Mutating an antibody Fv against a Streptomyces UTRA domain-containing protein

Target, possibly a single domain of the full protein: MRALTQDIAIEDNAPYYLLEVTRQPGQKDEITEDVMSGAAVREAIVLELAVGTGEIEQNDPSEVVVRWTHRGQTTRSCTYSKVC

Starting Fv: VH: EVQLVESGAEVKKPGASVKVSCKASGYLHFFKLVHWVRQAPGQRLEWMGWIYMGSGETKYSQKFQDRVTITRDTSASTAYMELSSLRSEDTAIYYCARGPGPEYFDEDEEPVIVIVYWGQGTLVTVSS VL: QSALTQPASVSGSPGQSITISCTGTSSNIGRYGKVSWFQQHPGKAPKLMLYDDSGLFSGVSSRFSGSKSGNTASLTISGLQAEDEADYYCSSSASGGKAVFGGGTKLTVL

The predicted pose of the binder on its target:
């Protein structure tokens, strides 16, 4: 499983802020925001990368970015930023 | 984790309607499709339809499209399935389930449908 | 809408390998769908075992494996154990953004 072989830099015991942007043709962008534990973020990223064409774009303990594309255009991005 | 909790068991008479709720908790941002799947006693799973929690778009199985309505309350992270004109053969356990939204496509540009997390099921009994 | 075709039952002895088939058409498994497999014990909700034809879901034993060829998907369970006795369902995407389940297979461990 491609997504499960990557090291995810998330710190399990730290809180993370989620900013999700989802784009669909002909529709307004959907924005989702949340605060998640690092453990929950790790689990979400593992499952998210197991489905579709998602890729980790940025992988740092302070910020992880996962991006999905379709025909060369971003359809969804999730930014997980460690809460200071 | 994602957790799905359905409303309690129902007893209905033929011709009535039932509305089952499905409240979700946990990280839901990825799992925006809510499916409804039923299982009559000793029978197979039957997919009834889904709602996309983002836009409220729905898809229904052809078998159920005339009698099922799926709705949502995004502020409560809750989806509802209403089945009308109940018959005795509608006696079943009704599951809600969640999976990735339709924004994920395969190589043939069809939405990827993966059902991941399931509710506990709601028994609906239709009897006179 | 047609269910995907699964054998009604299969059986095996502890330690044996068994395979459950799931056959659809070029309008679902053969074209659109990635196949998922679910395990259901009596009185319990279904549990996702495999997705995307062969992807192992979190916490599921590597004794479970999956494959797909043409219109047919297969679930293989190696090293069969008593707790594997359950009903198994396949599912696939179908045209129009819909989903479809197989008829289910009862696995008996003798």
């Amino acid at each position: 499983m491609r997504a499960l072989t990557q090291d995810i830099a998330i710190e399990d015991n730290a809180p993370y802020y989620l900013l999700e942007v989802t784009r669909q043709p002909g529709q307004k962008d959907e924005i989702t925001e949340d605060v998640m534990s690092g453990a929950a973020v790790r689990e979400a990223i593992v499952l998210e990368l197991a489905v579709g064409t998602g890729e980790i774009e940025q992988n740092d303990p302070s910020e992880v970015v996962v991006r999905w594309t379709h025909r060369g255009q971003t359809t969804r991005s999730c930014t997980y930023s460690k809460v200071c | 984790e994602v957790q799905l909790v359905e409303s309690g068991a129902e007893v209905k008479k033929p011709g009535a309607s039932v509305k089952v709720s499905c409240k979700a908790s946990g990280y839901l941002h990825f799992f925006k499709l809510v499916h409804w799947v039923r299982q009559a006693p000793g029978q197979r799973l039957e997919w009834m339809g889904w709602i996309y929690m983002g836009s409220g778009e729905t898809k229904y199985s052809q078998k159920f499209q005339d009698r099922v309505t799926i709705t949502r309350d995004t502020s409560a992270s809750t989806a509802y399935m209403e089945l009308s004109s109940l018959r005795s053969e509608d006696t079943a356990i009704y599951y809600c389930a969640r999976g990735p939204g339709p924004e994920y496509f395969d190589e043939d540009e069809e939405p990827v449908i993966v059902i991941v997390y399931w509710g506990q099921g709601t028994l609906v009994t239709v009897s006179s | 809408q047609s269910a995907l075709t699964q054998p009604a039952s299969v059986s095996g002895s502890p330690g044996q390998s068994i395979t459950i088939s799931c056959t659809g058409t070029s309008s679902n498994i053969g074209r659109y769908g990635k196949v998922s497999w679910f395990q259901q014990h009596p009185g319990k909700a279904p549990k996702l075992m495999l997705y995307d034809d062969s992807g192992l879901f979190s916490g599921v034993s590597s004794r479970f494996s999956g494959s797909k060829s043409g219109n047919t998907a297969s679930l293989t369970i190696s090293g069969l154990q008593a707790e594997d006795e359950a009903d198994y369902y396949c599912s696939s995407s179908a045209s129009g953004g819909k989903a479809v389940f197989g008829g289910g297979t009862k696995l008996t461990v003798l």

The site spans a helical stretch of the target, from Ala40 to Ala50, and the neighboring strands and loops. Acidic residues (Glu20, Glu30, Asp34, Glu43, Glu48) and Arg76 lie among nonpolar ones such as Met36, Leu47 and Val51. The Fv starts out binding mainly through its heavy-chain loops in the model.

Binder residues carry H: or L: for the heavy or light chain, numbered sequentially along each chain, and target residues have no prefix. All structures and effects here come from computation, not experiment. Each step mutates the best design so far, called the template.

The binder bearing leucine in place of L:Gly55 and isoleucine in place of L:Leu56 is predicted to perform like the template. Neither original CDR-L2 residue holds a steady contact. The new leucine only grazes Ala50 and the isoleucine makes no lasting contact, so the added bulk probably buries little. The template stays.

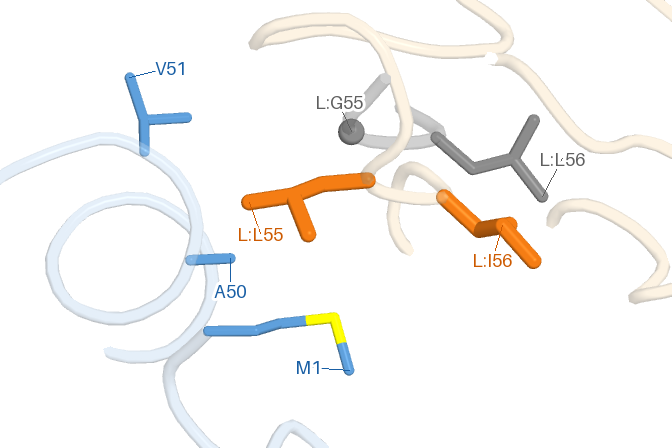
Leucine at L:55 and isoleucine at L:56 with target Met1, Ala50 and Val51; in the close-ups, old side chains are gray, new ones orange and target residues blue. Each close-up shows one of several predicted models, with close polar atoms joined by dashes; the text goes by what most predictions agree on, which may be fewer bonds.

With phenylalanine in place of L:Tyr51, the binder is expected to hold the target about as tightly as the template does. This framework tyrosine rests against Ala50, and phenylalanine reaches Val51 as well, while H:His29 loses its contacts with Met36, Glu48 and Tyr80. The hydroxyl seems dispensable beside these nonpolar residues, but the mutation is not kept.

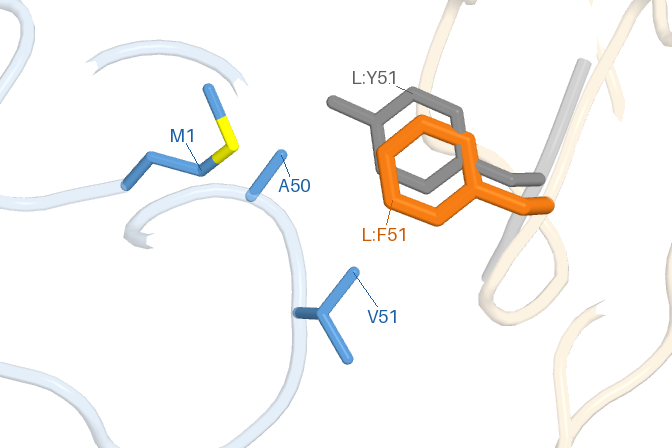
Phenylalanine at L:51 with target Met1, Ala50 and Val51.

The model says that asparagine in place of H:Tyr27, together with lysine in place of H:Val116, leaves the interface about as strong as before. In CDR-H1, the tyrosine covers Met36, Ala40 and Ala44, whereas the smaller asparagine keeps only Met36. In CDR-H3, the valine just brushes Leu47, and lysine lies against it and forms a salt bridge with Glu43. The pose shifts, and gains may offset losses. The template is unchanged.

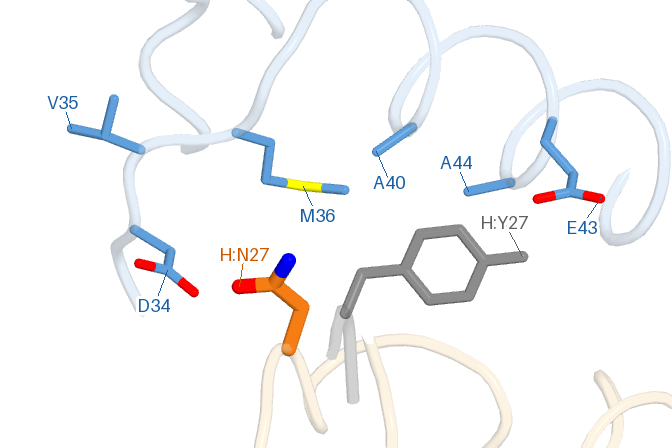
Asparagine at H:27 with target Asp34, Met36, Ala40, Glu43 and Ala44.

Predicted engagement of the target wanes with proline in place of H:Phe31 and asparagine in place of H:Tyr117. The phenylalanine sits against Leu47, and the tyrosine lightly touches Glu43 and Leu47. The variant cannot be placed reliably, so its contacts are unknown. Losing aromatic cover over Leu47 or constraining CDR-H1 with proline could be responsible. Both mutations are dropped.

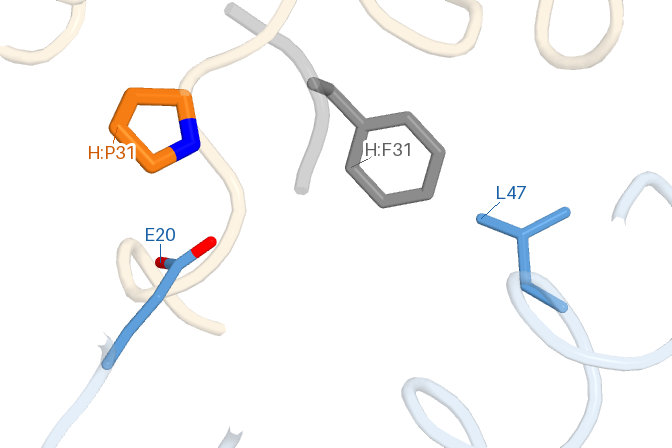
Proline at H:31 with target Glu20 and Leu47.

The variant with tyrosine in place of H:Glu109 behaves in the model as a binder equivalent to the template. This CDR-H3 glutamate lies against His70 and forms a salt bridge with Arg71, while tyrosine finds no stable partner. The backbone of H:Glu103 gains a hydrogen bond to Thr75. The salt bridge appears to add little, perhaps because water competes for it. The template stands.

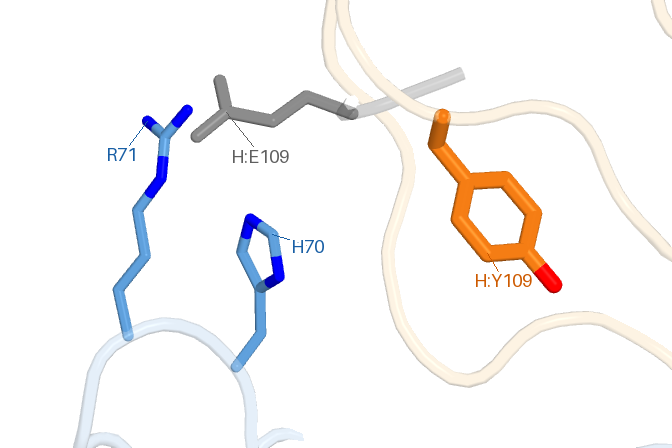
Tyrosine at H:109 with target His70 and Arg71.

Consider tyrosine in place of H:Gly54 and methionine in place of L:Tyr51. Together they help predicted binding. The CDR-H2 glycine hardly reaches Glu30, and tyrosine now lays a side chain against it. Methionine keeps the contact with Ala50. The extra buried surface may outweigh the hydrogen bonds lost by H:His29 and H:Lys32, though neither mutation can be credited alone. This variant becomes the template.

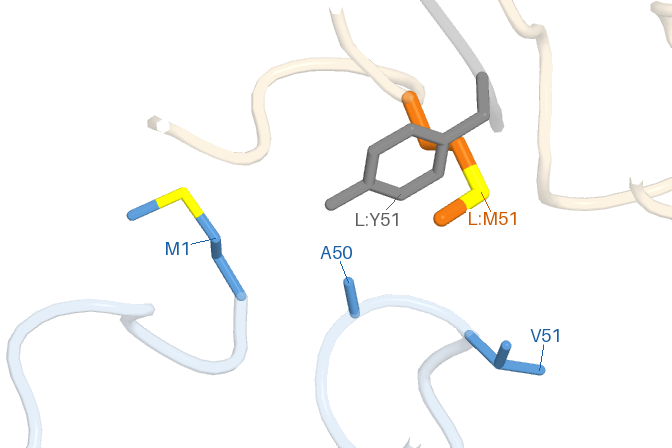
Methionine at L:51 with target Met1, Ala50 and Val51.

The binder bearing histidine in place of H:Tyr27 outperforms the template in the prediction. Here the tyrosine covers Met36, Ala40 and Ala44 and hydrogen-bonds to Glu43. Histidine keeps Met36 and bonds instead to Asp34, while H:His29 regains its hydrogen bonds to Glu48 and Tyr80. A compact ring that can donate to the aspartate seems to suit this spot better than broader coverage does. The histidine is carried forward.

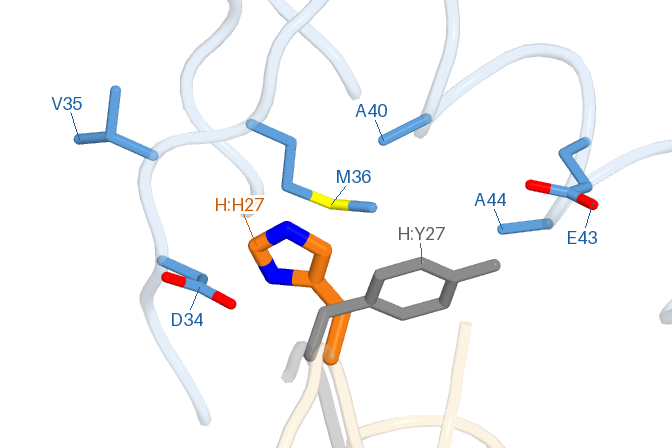
Histidine at H:27 with target Asp34, Met36, Ala40, Glu43 and Ala44.

With aspartate in place of H:Tyr54 and serine in place of L:Lys34, the binder is expected to bind less tightly. Aspartate replaces the ring against Glu30 with a like charge close by. In CDR-L1, the lysine hydrogen-bonds to the backbone of Ala50 and touches Val51, and the short serine does neither. Repulsion and lost reach are both plausible causes. The template is retained.

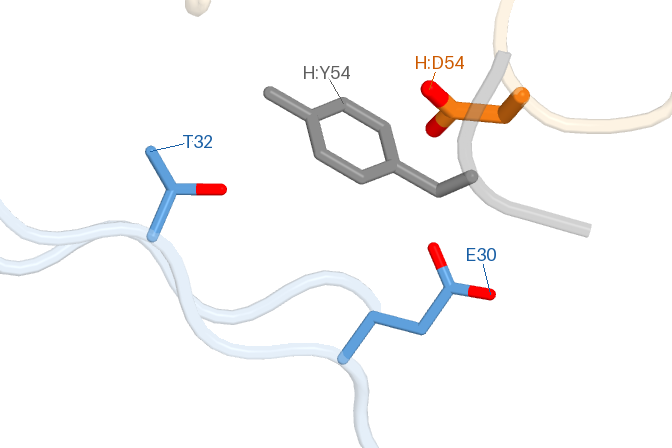
Aspartate at H:54 with target Glu30 and Thr32.

The model says that isoleucine in place of H:His27 and methionine in place of H:His29 greatly weaken the interface. H:His27 bonds to Asp34. H:His29 nestles against Leu18, Glu20 and Met36, hydrogen-bonds to Glu48 and Tyr80, and makes a backbone hydrogen bond with Arg76. Neither replacement can offer the polar side-chain interactions of histidine, which may be why no dependable pose emerges. The pair is discarded.

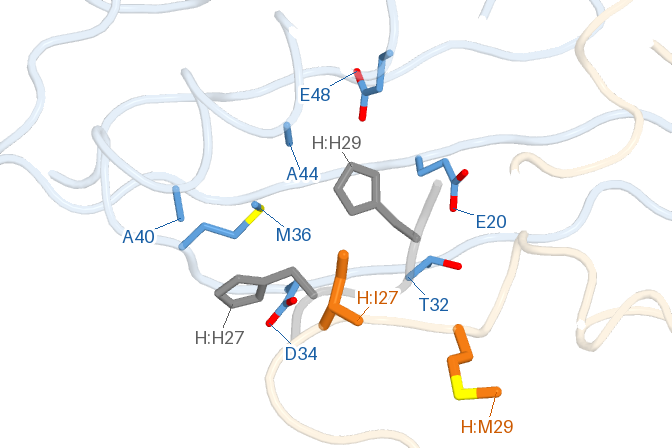
Isoleucine at H:27 and methionine at H:29, laid onto the earlier design's pose, with target Glu20, Asp34, Met36 and Glu48.

Computed engagement of the target persists essentially unchanged with glutamine in place of H:Glu109. The neutral amide gives up the salt bridge with Arg71, but keeps the hydrogen bond to His70 and settles against it. As with tyrosine earlier, the charge appears unnecessary. The template keeps its glutamate.

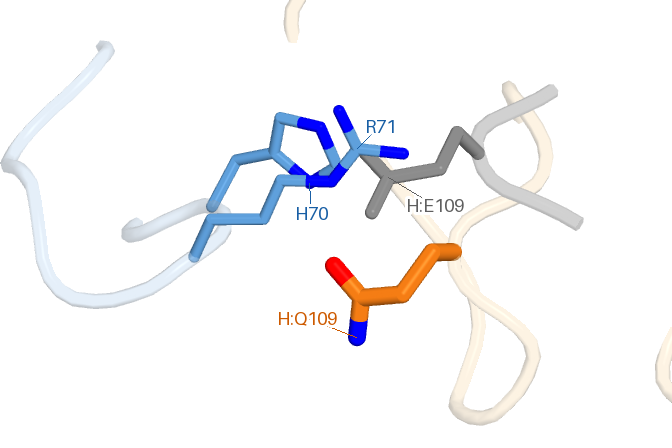
Glutamine at H:109 with target His70 and Arg71, the old binder laid onto the new pose.

The variant with aspartate in place of H:Tyr52 and leucine in place of H:Glu109 is modelled as a compromised binder. The CDR-H2 tyrosine touches Gln24 and hydrogen-bonds to Glu30, and aspartate loses both. Leucine touches His70 but makes no polar contacts. The pose shifts, and both CDR-H1 histidines lose hydrogen bonds. Since H:109 has tolerated other substitutions, the loss of H:Tyr52 is the likelier cause, although it is not tested alone. Neither mutation is kept.

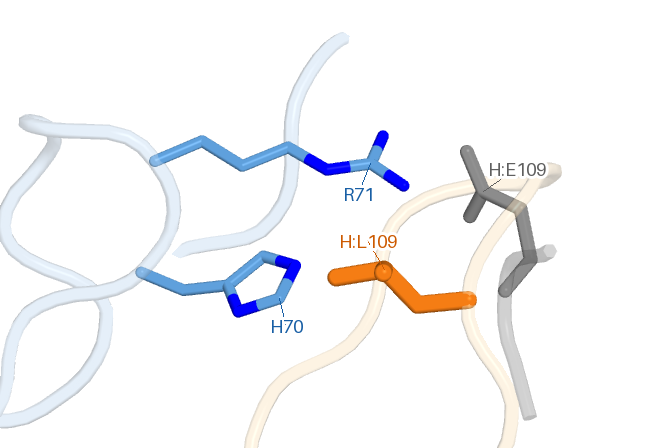
Leucine at H:109 with target His70 and Arg71, the old binder laid onto the new pose.

Now take leucine in place of H:Pro100 and serine in place of H:Pro102. The pair hurts predicted binding. Leucine extends the proline's contact with Val51 to Leu47 and Glu48, and H:102 has no steady contact in either form. H:His29 loses its bond to Glu48, but that has also happened without penalty, so the contacts do not readily explain the result. The prolines may help hold CDR-H3 in shape, and both stay.

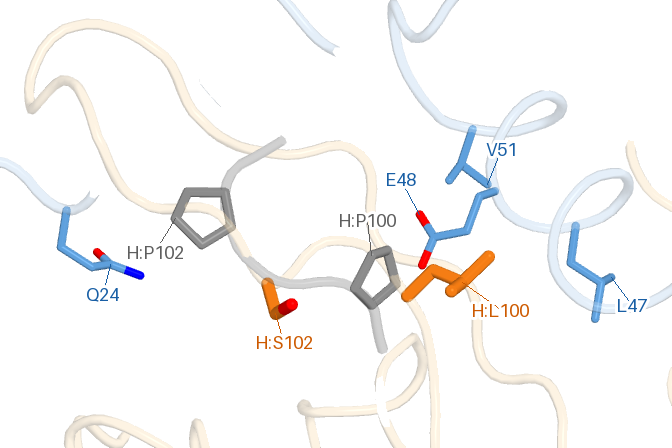
Leucine at H:100 and serine at H:102 with target Gln24, Leu47, Glu48 and Val51.

The binder bearing isoleucine in place of H:His27 and asparagine in place of H:Phe30 is predicted to outperform the template by a wide margin. Isoleucine keeps Met36 but loses the bond to Asp34. The phenylalanine lies against Leu47, Glu48 and Val51, whereas asparagine stays against Glu48 and hydrogen-bonds to both it and Arg76. An amide can donate to an acid and accept from an arginine, which phenylalanine cannot. This is the new template. Its tolerance of H:Ile27 also suggests that methionine at H:29 drove the earlier large loss.

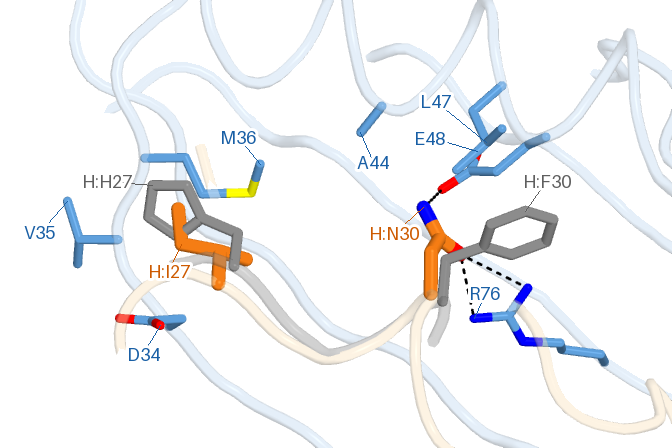
Asparagine at H:30 and isoleucine at H:27 with target Asp34, Met36, Leu47, Glu48 and Arg76.

With phenylalanine in place of H:Asn30 and serine in place of H:Glu103, this step is expected to give looser binding. The ring touches Glu48 and Trp68 but loses the hydrogen bonds to Glu48 and Arg76. In CDR-H3, the glutamate rests on Trp68, while serine meets Gln24 in a shifted pose. The result fits a preference for the amide at H:30, though the serine may contribute. The template stays.

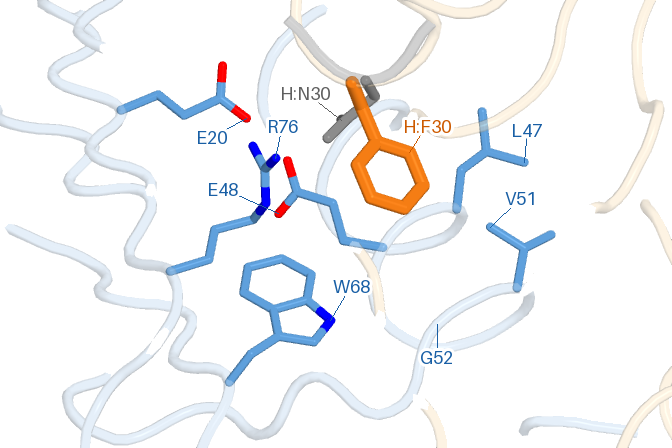
Phenylalanine at H:30 with target Glu20, Leu47, Glu48, Trp68 and Arg76.

The model says that histidine in place of H:Ile27 strengthens the interface. Both residues touch Met36, but histidine restores the hydrogen bond to Asp34, the likely source of the gain. The mutation is kept. This variant differs from the earlier H:His27 template only by asparagine at H:30, so the large predicted advance can now be credited to that residue.

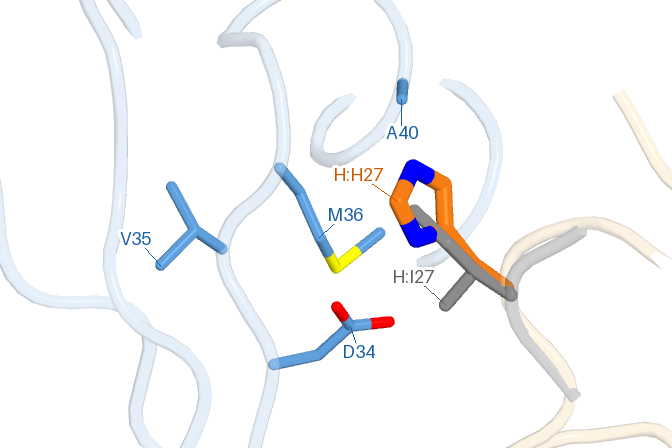
Histidine at H:27 with target Asp34, Val35, Met36 and Ala40.

This last variant is the best overall, with a confidently modelled interface and far better predicted binding than the starting Fv. It carries H:His27, H:Asn30, H:Tyr54 and L:Met51.

Final Fv: VH: EVQLVESGAEVKKPGASVKVSCKASGHLHNFKLVHWVRQAPGQRLEWMGWIYMYSGETKYSQKFQDRVTITRDTSASTAYMELSSLRSEDTAIYYCARGPGPEYFDEDEEPVIVIVYWGQGTLVTVSS VL: QSALTQPASVSGSPGQSITISCTGTSSNIGRYGKVSWFQQHPGKAPKLMLMDDSGLFSGVSSRFSGSKSGNTASLTISGLQAEDEADYYCSSSASGGKAVFGGGTKLTVL

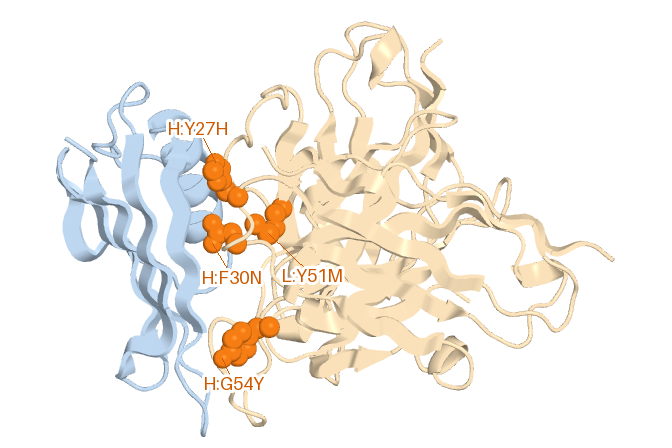
The whole final complex, with the target pale blue, the binder pale orange and side chains that differ from the start as orange spheres.

For this target, the predictions favor a CDR-H1 with compact hydrogen-bonding side chains. The clearest preferences are asparagine at H:30, bridging Glu48 and Arg76, and histidine at H:27, bonding to Asp34 while touching Met36. H:His29 appears worth keeping beside Glu48 and Tyr80, and H:Lys32 pairs with Glu20 and Glu30 in the final model. On evidence from paired mutations, the predictions also favor tyrosines at H:52 and H:54 against Gln24 and Glu30, phenylalanine at H:31 over Leu47, lysine at L:34 reaching the Ala50 backbone, and nonpolar contact from L:51 near Ala50 and Val51.

The predictions disfavor acidic side chains near Glu30, purely nonpolar replacements for the hydrogen-bonding residues of CDR-H1, and removing both prolines at H:100 and H:102. Extra bulk at L:55 and the charge at H:109 make little computed difference.